This case follows a nanobody (a single-domain antibody, numbered here sequentially along its chain) against the adaptor protein ClpS core domain-containing protein from Bacteroidota.

Target sequence: MTFSHADTDELILTEVIEELDSDNTGNVARLIVFNDEHNTFNWVIDCFMQVLNHSEAQAEQLALLIHLKGKATVKTAPKSVLKPFKDSLTDKGLSVIIEEDSGK

Starting nanobody, the first template: QVQLQESGGGLVQPGGSLRLSCIASGRTSSILAMGWFRQVPGKERTFVSGITWKHGTTYYVNSVKGRFTISRDRAKNTVYLQMNSLKPEDTAVYYCAALLYDSPGQYWGQGTQVTVSS

Co-folded model of the target and the binder:
Amino acid sequence: MTFSHADTDELILTEVIEELDSDNTGNVARLIVFNDEHNTFNWVIDCFMQVLNHSEAQAEQLALLIHLKGKATVKTAPKSVLKPFKDSLTDKGLSVIIEEDSGK
Amino acid sequence: QVQLQESGGGLVQPGGSLRLSCIASGRTSSILAMGWFRQVPGKERTFVSGITWKHGTTYYVNSVKGRFTISRDRAKNTVYLQMNSLKPEDTAVYYCAALLYDSPGQYWGQGTQVTVSS
């Protein structure tokens, strides 16, 4: 029997960490990390702390959310702000995209 | 590897209470989180509640919020699920689950039956 991700609207995706950036240049986009079967939780958590400056608790919450739901938004900012974060997380072996709002 | 052993299931009347326990053994120093899933025959296993090991952050599915309480005892490598105000729709096999910091994937117990009927 295959397990799907739980219906977990109680799992709070805490987007508050994404509003630390006061530089508002360009359109808002989302940095999205997908679950993979190769990286350990330890590595994912360290990447979020080192690259995104998340607290350990926030990084744990996001890593769990990615595991349970298959993906999570880990930062929201203009695309130009997200690009170096995406590149760094990708270099560290995570599956990462930037998802823009429409038309850009 | 970690091994998980559940206990505390049984038959109760609606409105009753049960306390599930799950003891972890093996590589317990690597536990990131533990929790509970449940499965009704013919349906997929679904998330119920979880707790992070180091920080103690708790998570609940909406249908059990306010009725179930998850807790852990790090010294005993045990997670607990206190289930109050039980309803017939809580009837399921309850599985303990664990996530480790240094391994991908999820570890499962064998399950314990909870039956809520009058």
């Amino acid at each position: 029997m295959t397990f799907s991700h739980a219906d977990t609207d109680e799992l709070i995706l805490t987007e508050v960490i994404e509003e630390l950036d006061s530089d508002n240049t360009g359109n808002v986009a989302r940095l999205i990390v997908f679950n993979d079967e190769h990286n350990t939780f330890n590595w994912v958590i360290d990447c979020f702390m080192q690259v995104l400056n998340h607290s350990e608790a926030q990084a744990e919450q996001l890593a769990l959310l990615i595991h349970l739901k298959g993906k999570a938004t880990v930062k929201t900012a203009p695309k130009s702000v997200l690009k170096p974060f995406k590149d760094s997380l990708t270099d560290k072996g995570l599956s990462v995209i930037i998802e823009e709002d429409s038309g850009k | 590897q970690v091994q998980l052993q559940e206990s505390g299931g049984g038959l109760v009347q609606p409105g009753g209470s049960l306390r599930l326990s799950c003891i972890a053994s093996g590589r317990t120093s690597s536990i990131l989180a533990m929790g509970w899933f449940r499965q009704v025959p013919g349906k997929e296993r679904t998330f119920v509640s979880g707790i992070t090991w180091k920080h103690g952050t708790t998570y609940y599915v909406n249908s059990v919020k306010g009725r179930f309480t998850i807790s852990r005892d790090r010294a005993k490598n045990t997670v607990y699920l206190q289930m109050n105000s039980l309803k017939p729709e809580d009837t399921a096999v309850y599985y303990c689950a664990a996530l480790l910091y240094d391994s991908p994937g999820q570890y499962w117990g064998q399950g314990t039956q909870v039956t809520v009927s009058s």

Every structure and every outcome described here is computed by a structure prediction model; no assay has measured any of it.

The first candidate carries two changes in the binder's CDR3 loop, L100→V and G105→A. In the template, both residues only graze the target's F41, at the start of a helix. The candidate scores far below the template, which stays in place. The model no longer settles on a dependable docking arrangement, so no new contacts can be read. Both changes are small and both residues are peripheral, so the contacts do not explain so large a drop, and the pair cannot be separated.

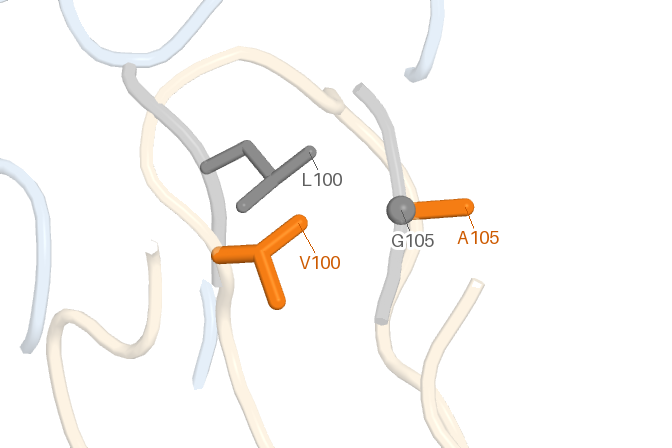
Close-up of L100→V and G105→A, with old side chains in gray and new ones in orange; target residues are blue in these views, but none is close enough to be drawn here. Dashes in these pictures mark polar contacts in a single prediction; a bond that most other predictions lack is treated as absent in the text.

The next candidate alters CDR2 with H55→R and Y59→G. The template's H55 rests against the target's A57, and Y59 lies against L64, both on helices. This candidate also scores far below the template, which is kept, and its placement on the target is too uncertain to interpret. Glycine has no side chain with which to replace tyrosine's contact on L64, a likely part of the loss. How much the arginine contributes is unknown.

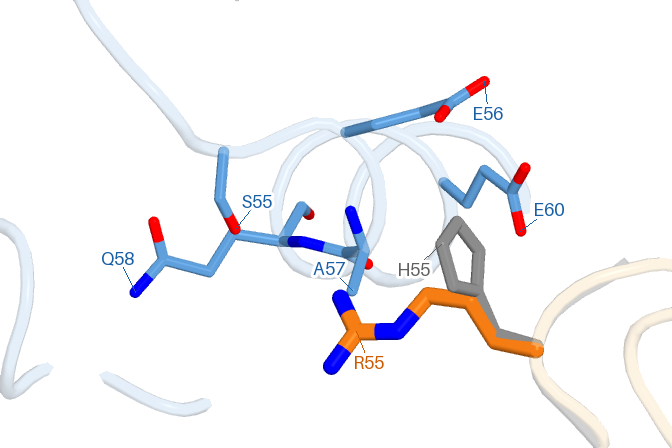
Close-up of H55→R, laid onto the earlier design's pose, with target residues S55, E56, A57, Q58 and E60.

D102→W and G105→L come together in CDR3. D102 makes slight contact with the target's T40, in a loop, while G105 skims F41. The result is far below the template, which remains unchanged. No reliable set of contacts emerges for either new residue. Both replacements are much bulkier than what they replace, and crowding at this close-fitting loop is a reasonable inference, though neither change is tested alone.

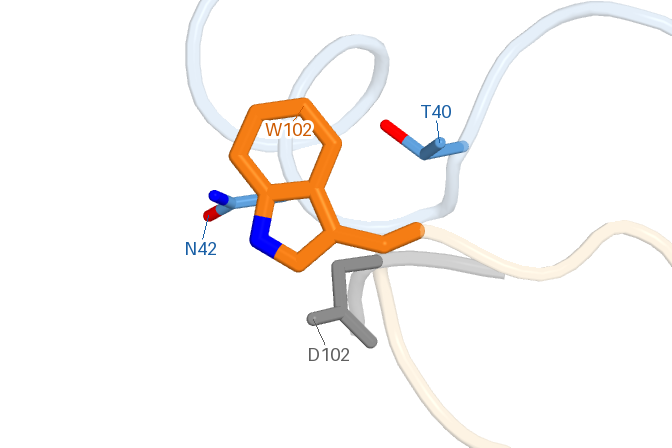
Close-up of D102→W, laid onto the earlier design's pose, with target residues T40 and N42.

Another candidate combines T52→R in CDR2 with S103→T in CDR3. T52 lightly meets the target's L64; S103 has similarly light contact with T40 and F41. The candidate scores below the template, a plain loss rather than a large one, and is not carried forward. Its docking is unresolved. A long, charged arginine may suit the neighborhood of greasy L64 poorly, but the serine-to-threonine change could also matter.

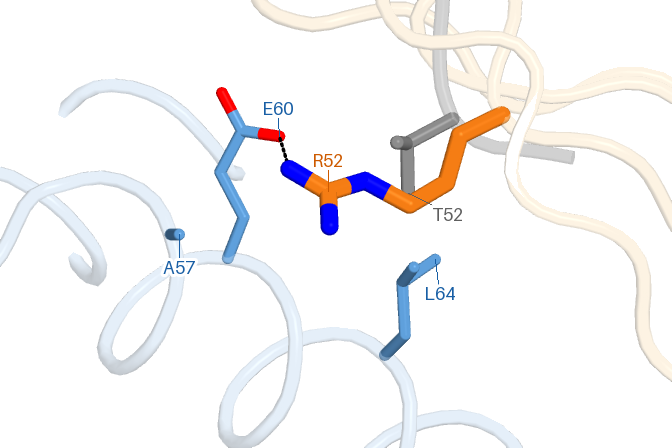
Close-up of T52→R, with target residues A57, E60 and L64.

L32→I in CDR1 is paired with Y101→R in CDR3. L32 sits against the target's F41 and E60. Y101 does more: its backbone shares hydrogen bonds with the backbone of F41 and N42, while the residue also contacts I45 and hydrogen-bonds to E60. The candidate scores far below the template, which stays. The predicted interface loses its definition. Arginine lacks tyrosine's aromatic ring, which may cost the contact with I45; the milder change at L32 cannot be judged from this pair.

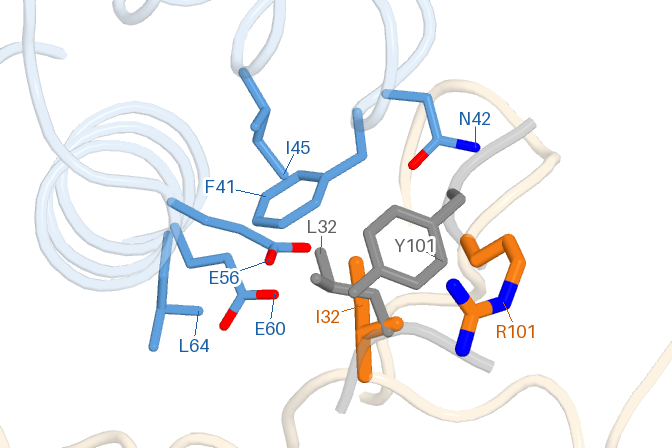
Close-up of L32→I and Y101→R, with target residues F41, N42, I45, E56, E60 and L64.

Next come L99→D and Y101→W, both in CDR3. L99 nestles against the target's F41 and H67, and Y101 has the same contacts as before. The score falls far below the template, so neither change is kept. The model offers no trustworthy pose. Aspartate puts a negative charge where a greasy side chain met F41, a plausible source of trouble. Tryptophan keeps an aromatic ring but is larger than tyrosine, and its share of the loss remains open.

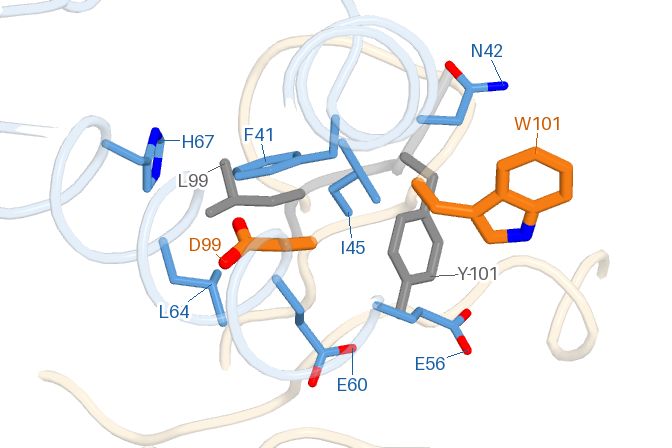
Close-up of L99→D and Y101→W, with target residues F41, N42, I45, E56, E60, L64 and H67.

A single change, L99→R, tests the same CDR3 position alone. The template's leucine lies between F41 and H67 of the target. With arginine there, the candidate scores far below the template, which is retained, and the model cannot place the binder with assurance. Here the loss belongs to one residue. The likely reason is that a long, positively charged side chain is a poor substitute for a compact hydrophobic one beside F41.

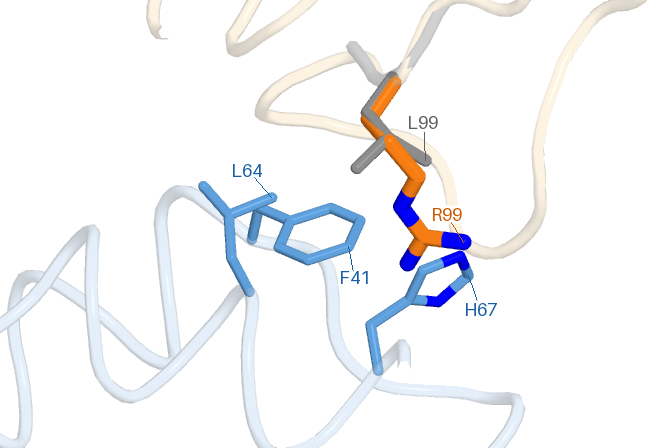
Close-up of L99→R, laid onto the earlier design's pose, with target residues F41, L64 and H67.

CDR2 then receives H55→F and T57→S. H55 touches the target's A57, and T57 has a marginal contact with Q61 on the same helix. This candidate scores above the template, a plain gain, and becomes the new template. F55 now reaches E56, A57 and E60, whereas S57 has no steady contact with the target. The broader contact of the phenylalanine ring is the more visible candidate for the gain, but the two changes arrive together and the credit cannot be assigned.

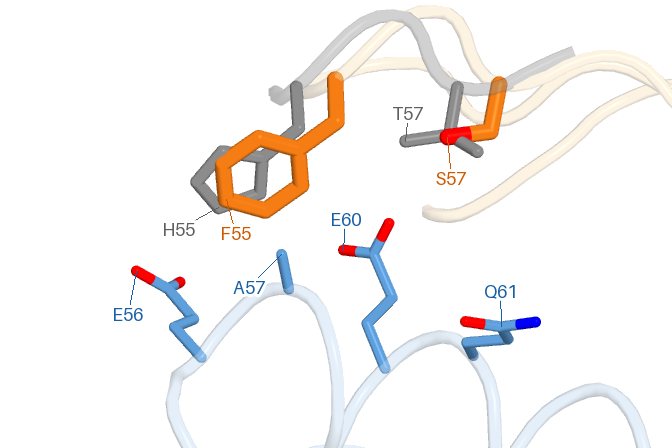
Close-up of H55→F and T57→S, with target residues E56, A57, E60 and Q61.

From this new template, F55→I changes one residue. The phenylalanine covers E56, A57 and E60 of the target. The isoleucine version scores below the template, so F55 stays. I55 still meets A57, but its contacts with E56 and E60 are gone. Both side chains are hydrophobic, so the inference is that greasiness alone is not enough here: the larger, flat aromatic ring covers more of the helix.

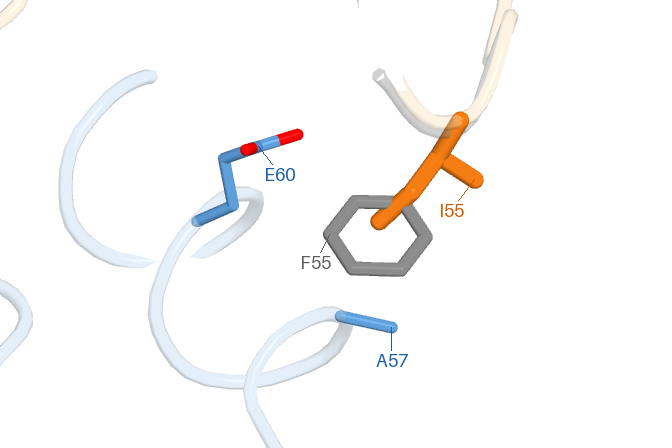
Close-up of F55→I, with the old binder laid onto the new pose and target residues A57 and E60.

Y101→R returns in this template, now with P104→D. Y101 keeps its backbone hydrogen bonds with F41 and N42, its hydrogen bond to E60, and its contacts with N42 and I45. P104 brushes E37, N39 and T40 in a target loop. The candidate scores far below the template and is set aside, with no settled interface to examine. Losing the tyrosine ring and placing aspartate near the like-charged E37 are both plausible costs, and the pair does not tell them apart.

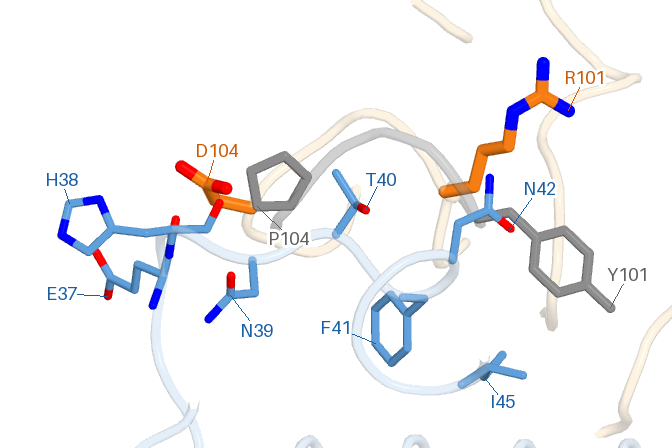
Close-up of Y101→R and P104→D, laid onto the earlier design's pose, with target residues E37, H38, N39, T40, F41, N42 and I45.

In the same loop, Y101→Q and D102→N are tried together. Y101 has the contacts just described, and D102 lightly touches T40 and N42. The outcome is far below the template, which does not change. The docked arrangement becomes unreliable. Glutamine is polar and can hydrogen-bond, but it has no aromatic ring to lie against I45, which may be why it fails to replace tyrosine. The effect of removing D102's charge is not isolated.

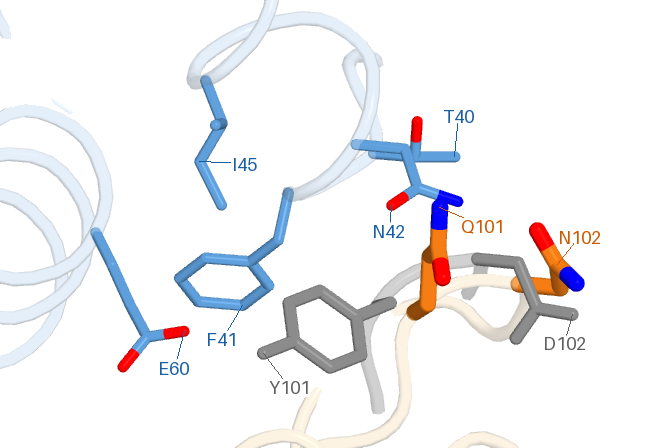
Close-up of Y101→Q and D102→N, laid onto the earlier design's pose, with target residues T40, F41, N42, I45 and E60.

L32→V in CDR1 now accompanies D102→L in CDR3. L32 contacts the target's F41 and E60; D102 grazes T40 and N42. The candidate scores far below the template, and both original residues are kept. No firm contacts can be assigned to the new ones. Valine is smaller than leucine and may fill the space beside F41 less well, while leucine at 102 replaces a charged residue with a greasy one. Either could contribute.

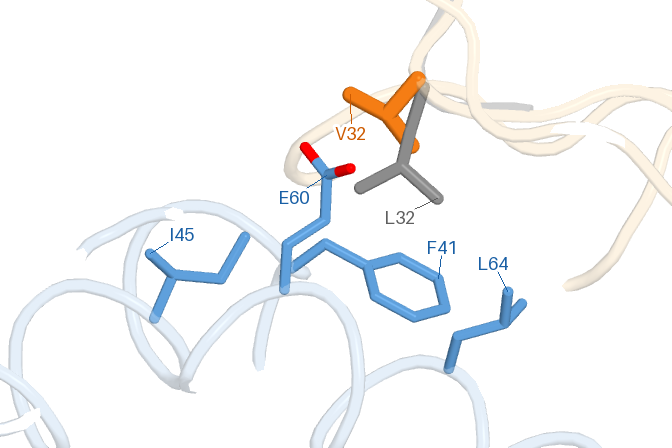
Close-up of L32→V, laid onto the earlier design's pose, with target residues F41, I45, E60 and L64.

L32→I is combined this time with P104→E. L32 makes the same contacts with F41 and E60, and P104 the same light ones with E37, N39 and T40. The score is far below that of the template, which holds, and the predicted position of the binder is not dependable. Glutamate at 104 would bring a second negative charge close to the target's E37, so repulsion is a fair inference. Isoleucine at 32 has still not been tested alone.

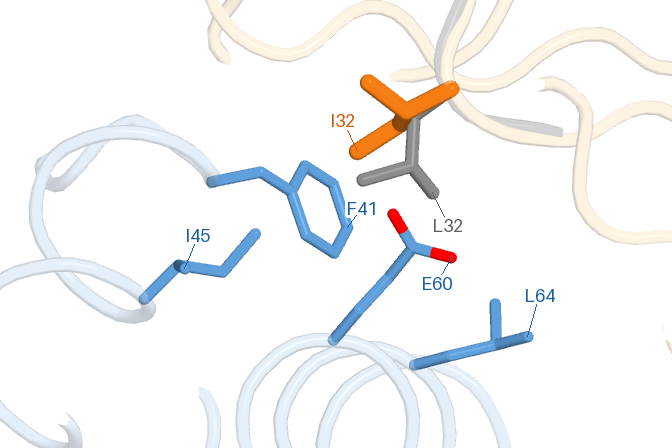
Close-up of L32→I, laid onto the earlier design's pose, with target residues F41, I45, E60 and L64.

L99→A and D102→T follow in CDR3. L99 rests on F41 and H67, and D102 has its slight contact with T40 and N42. This candidate, too, scores far below the template and is not adopted. The model gives no clear interface. Alanine is hydrophobic but much smaller than leucine, so it probably leaves F41 and H67 poorly covered. The threonine may add to the loss.

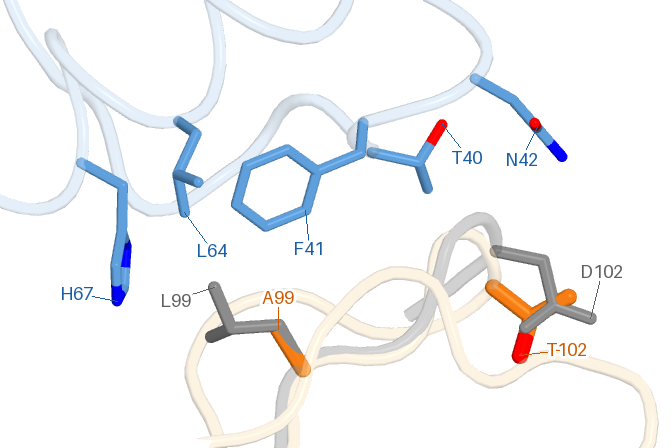
Close-up of L99→A and D102→T, laid onto the earlier design's pose, with target residues T40, F41, N42, L64 and H67.

The next candidate has Y59→W in CDR2 and Y101→F in CDR3. Y59 touches L64, while Y101 combines its backbone hydrogen bonds with contacts on N42 and I45 and a hydrogen bond to E60. The candidate scores below the template, which stays. This time the contacts are readable. W59 spreads over I12, Q61, L64, L65 and L68, and the binder's A33 gains contact with L64. F101 keeps the backbone bonds and N42 but loses I45 and the hydrogen bond to E60. Phenylalanine lacks tyrosine's hydroxyl, so that lost bond may outweigh the added greasy contact, though the pair leaves this unproven.

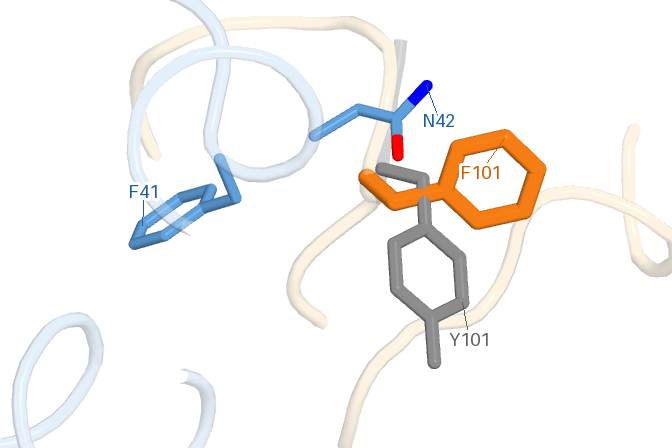
Close-up of Y101→F, with the old binder laid onto the new pose and target residues F41 and N42.

K54→H is a single change in CDR2. The template's lysine forms a salt bridge with the target's E56. The histidine version scores far below the template, so K54 remains, and the binder's pose is no longer well defined. Histidine is shorter than lysine and often uncharged near neutral pH, so it is likely a weaker partner for E56.

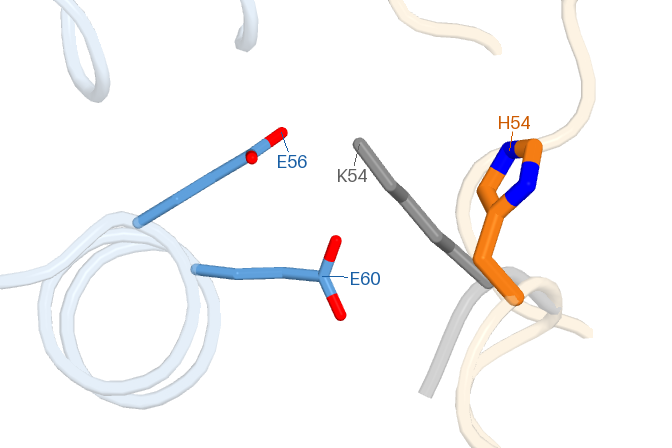
Close-up of K54→H, laid onto the earlier design's pose, with target residues E56 and E60.

P104→T and Q106→E are introduced together in CDR3. P104 lightly touches E37, N39 and T40; Q106 hydrogen-bonds to H67. The candidate scores far above the template and replaces it. T104 now makes fuller contact with E37 and T40, and E106 keeps the bond to H67 while also meeting F3. The whole pose shifts: F47 in the binder's framework reaches L11, and S57 gains contact and a hydrogen bond with Q61. A negative charge beside H67 may help, since histidine can carry a positive one, but the gain belongs to the pair and the shift together.

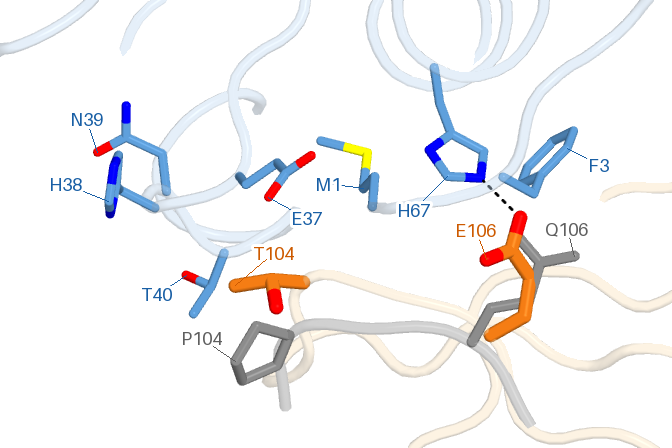
Close-up of P104→T and Q106→E, with the old binder laid onto the new pose and target residues M1, F3, E37, H38, N39, T40 and H67.

On this template, L32→F changes CDR1 alone. The leucine contacts F41 and E60. The phenylalanine version scores above the template, a plain gain, and takes its place. F32 touches I45 and L64 as well as F41 and E60, and A33 now meets L64. There are losses too: F47 leaves L11, and T58 gives up its backbone hydrogen bonds to T14. The larger aromatic surface among the target's greasy residues probably outweighs them.

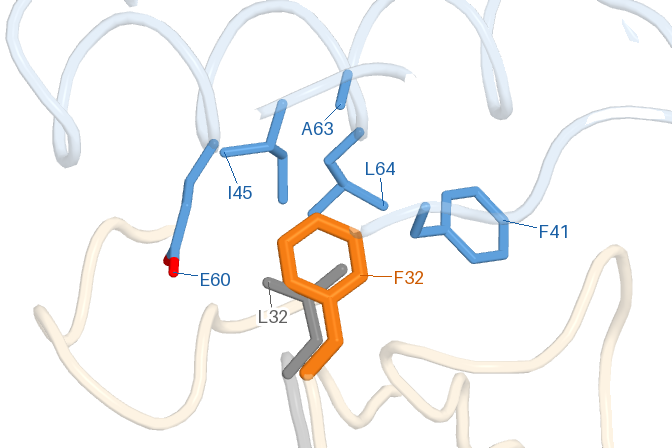
Close-up of L32→F, with target residues F41, I45, E60, A63 and L64.

This last candidate is the best design overall. It differs from the starting nanobody by L32→F, H55→F, T57→S, P104→T and Q106→E, scores far above it, and has a confidently predicted interface.

Final nanobody: QVQLQESGGGLVQPGGSLRLSCIASGRTSSIFAMGWFRQVPGKERTFVSGITWKFGSTYYVNSVKGRFTISRDRAKNTVYLQMNSLKPEDTAVYYCAALLYDSTGEYWGQGTQVTVSS

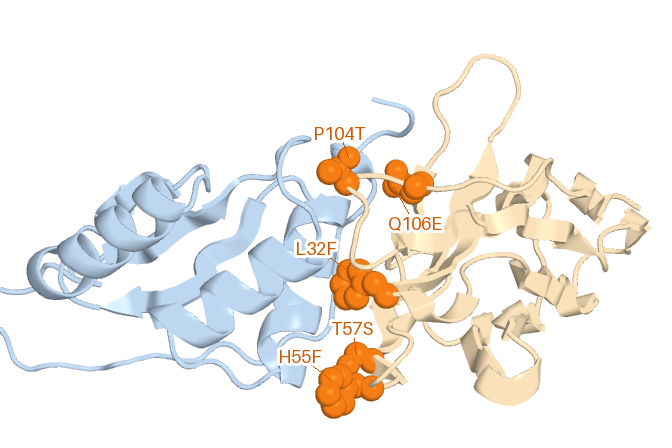
The whole final complex, with the target in pale blue, the binder in pale orange, and the side chains that differ from the start as orange spheres.

What this target appears to want is a greasy, partly aromatic surface edged with well-placed polar groups. The predictions favor phenylalanine at binder position 32, where it covers F41, I45, E60 and L64. They also favor phenylalanine at 55, across E56, A57 and E60; isoleucine there does worse when tested alone. At 99, leucine fits beside F41 and H67. Arginine fails there by itself, and aspartate and alanine fail in company.

Position 101 calls for tyrosine, which joins contacts on N42 and I45 to a hydrogen bond with E60. Arginine, glutamine, tryptophan and phenylalanine all score lower, though always with a second change. At 54, lysine's salt bridge with E56 is worth keeping, since histidine alone brings a large loss. Y59 adds contact with L64 and, in the final design, a hydrogen bond to the backbone of Q61; its replacements were tested only in pairs.

At the edge of the site, threonine at 104 and glutamate at 106 are favored as a pair, meeting E37, H38, T40 and H67. Acidic residues at 104 are best avoided near E37, with the caution that both were tried alongside other changes. The predictions also favor leaving D102 and G105 alone: every candidate that altered either one scored far lower, but none isolates the cause.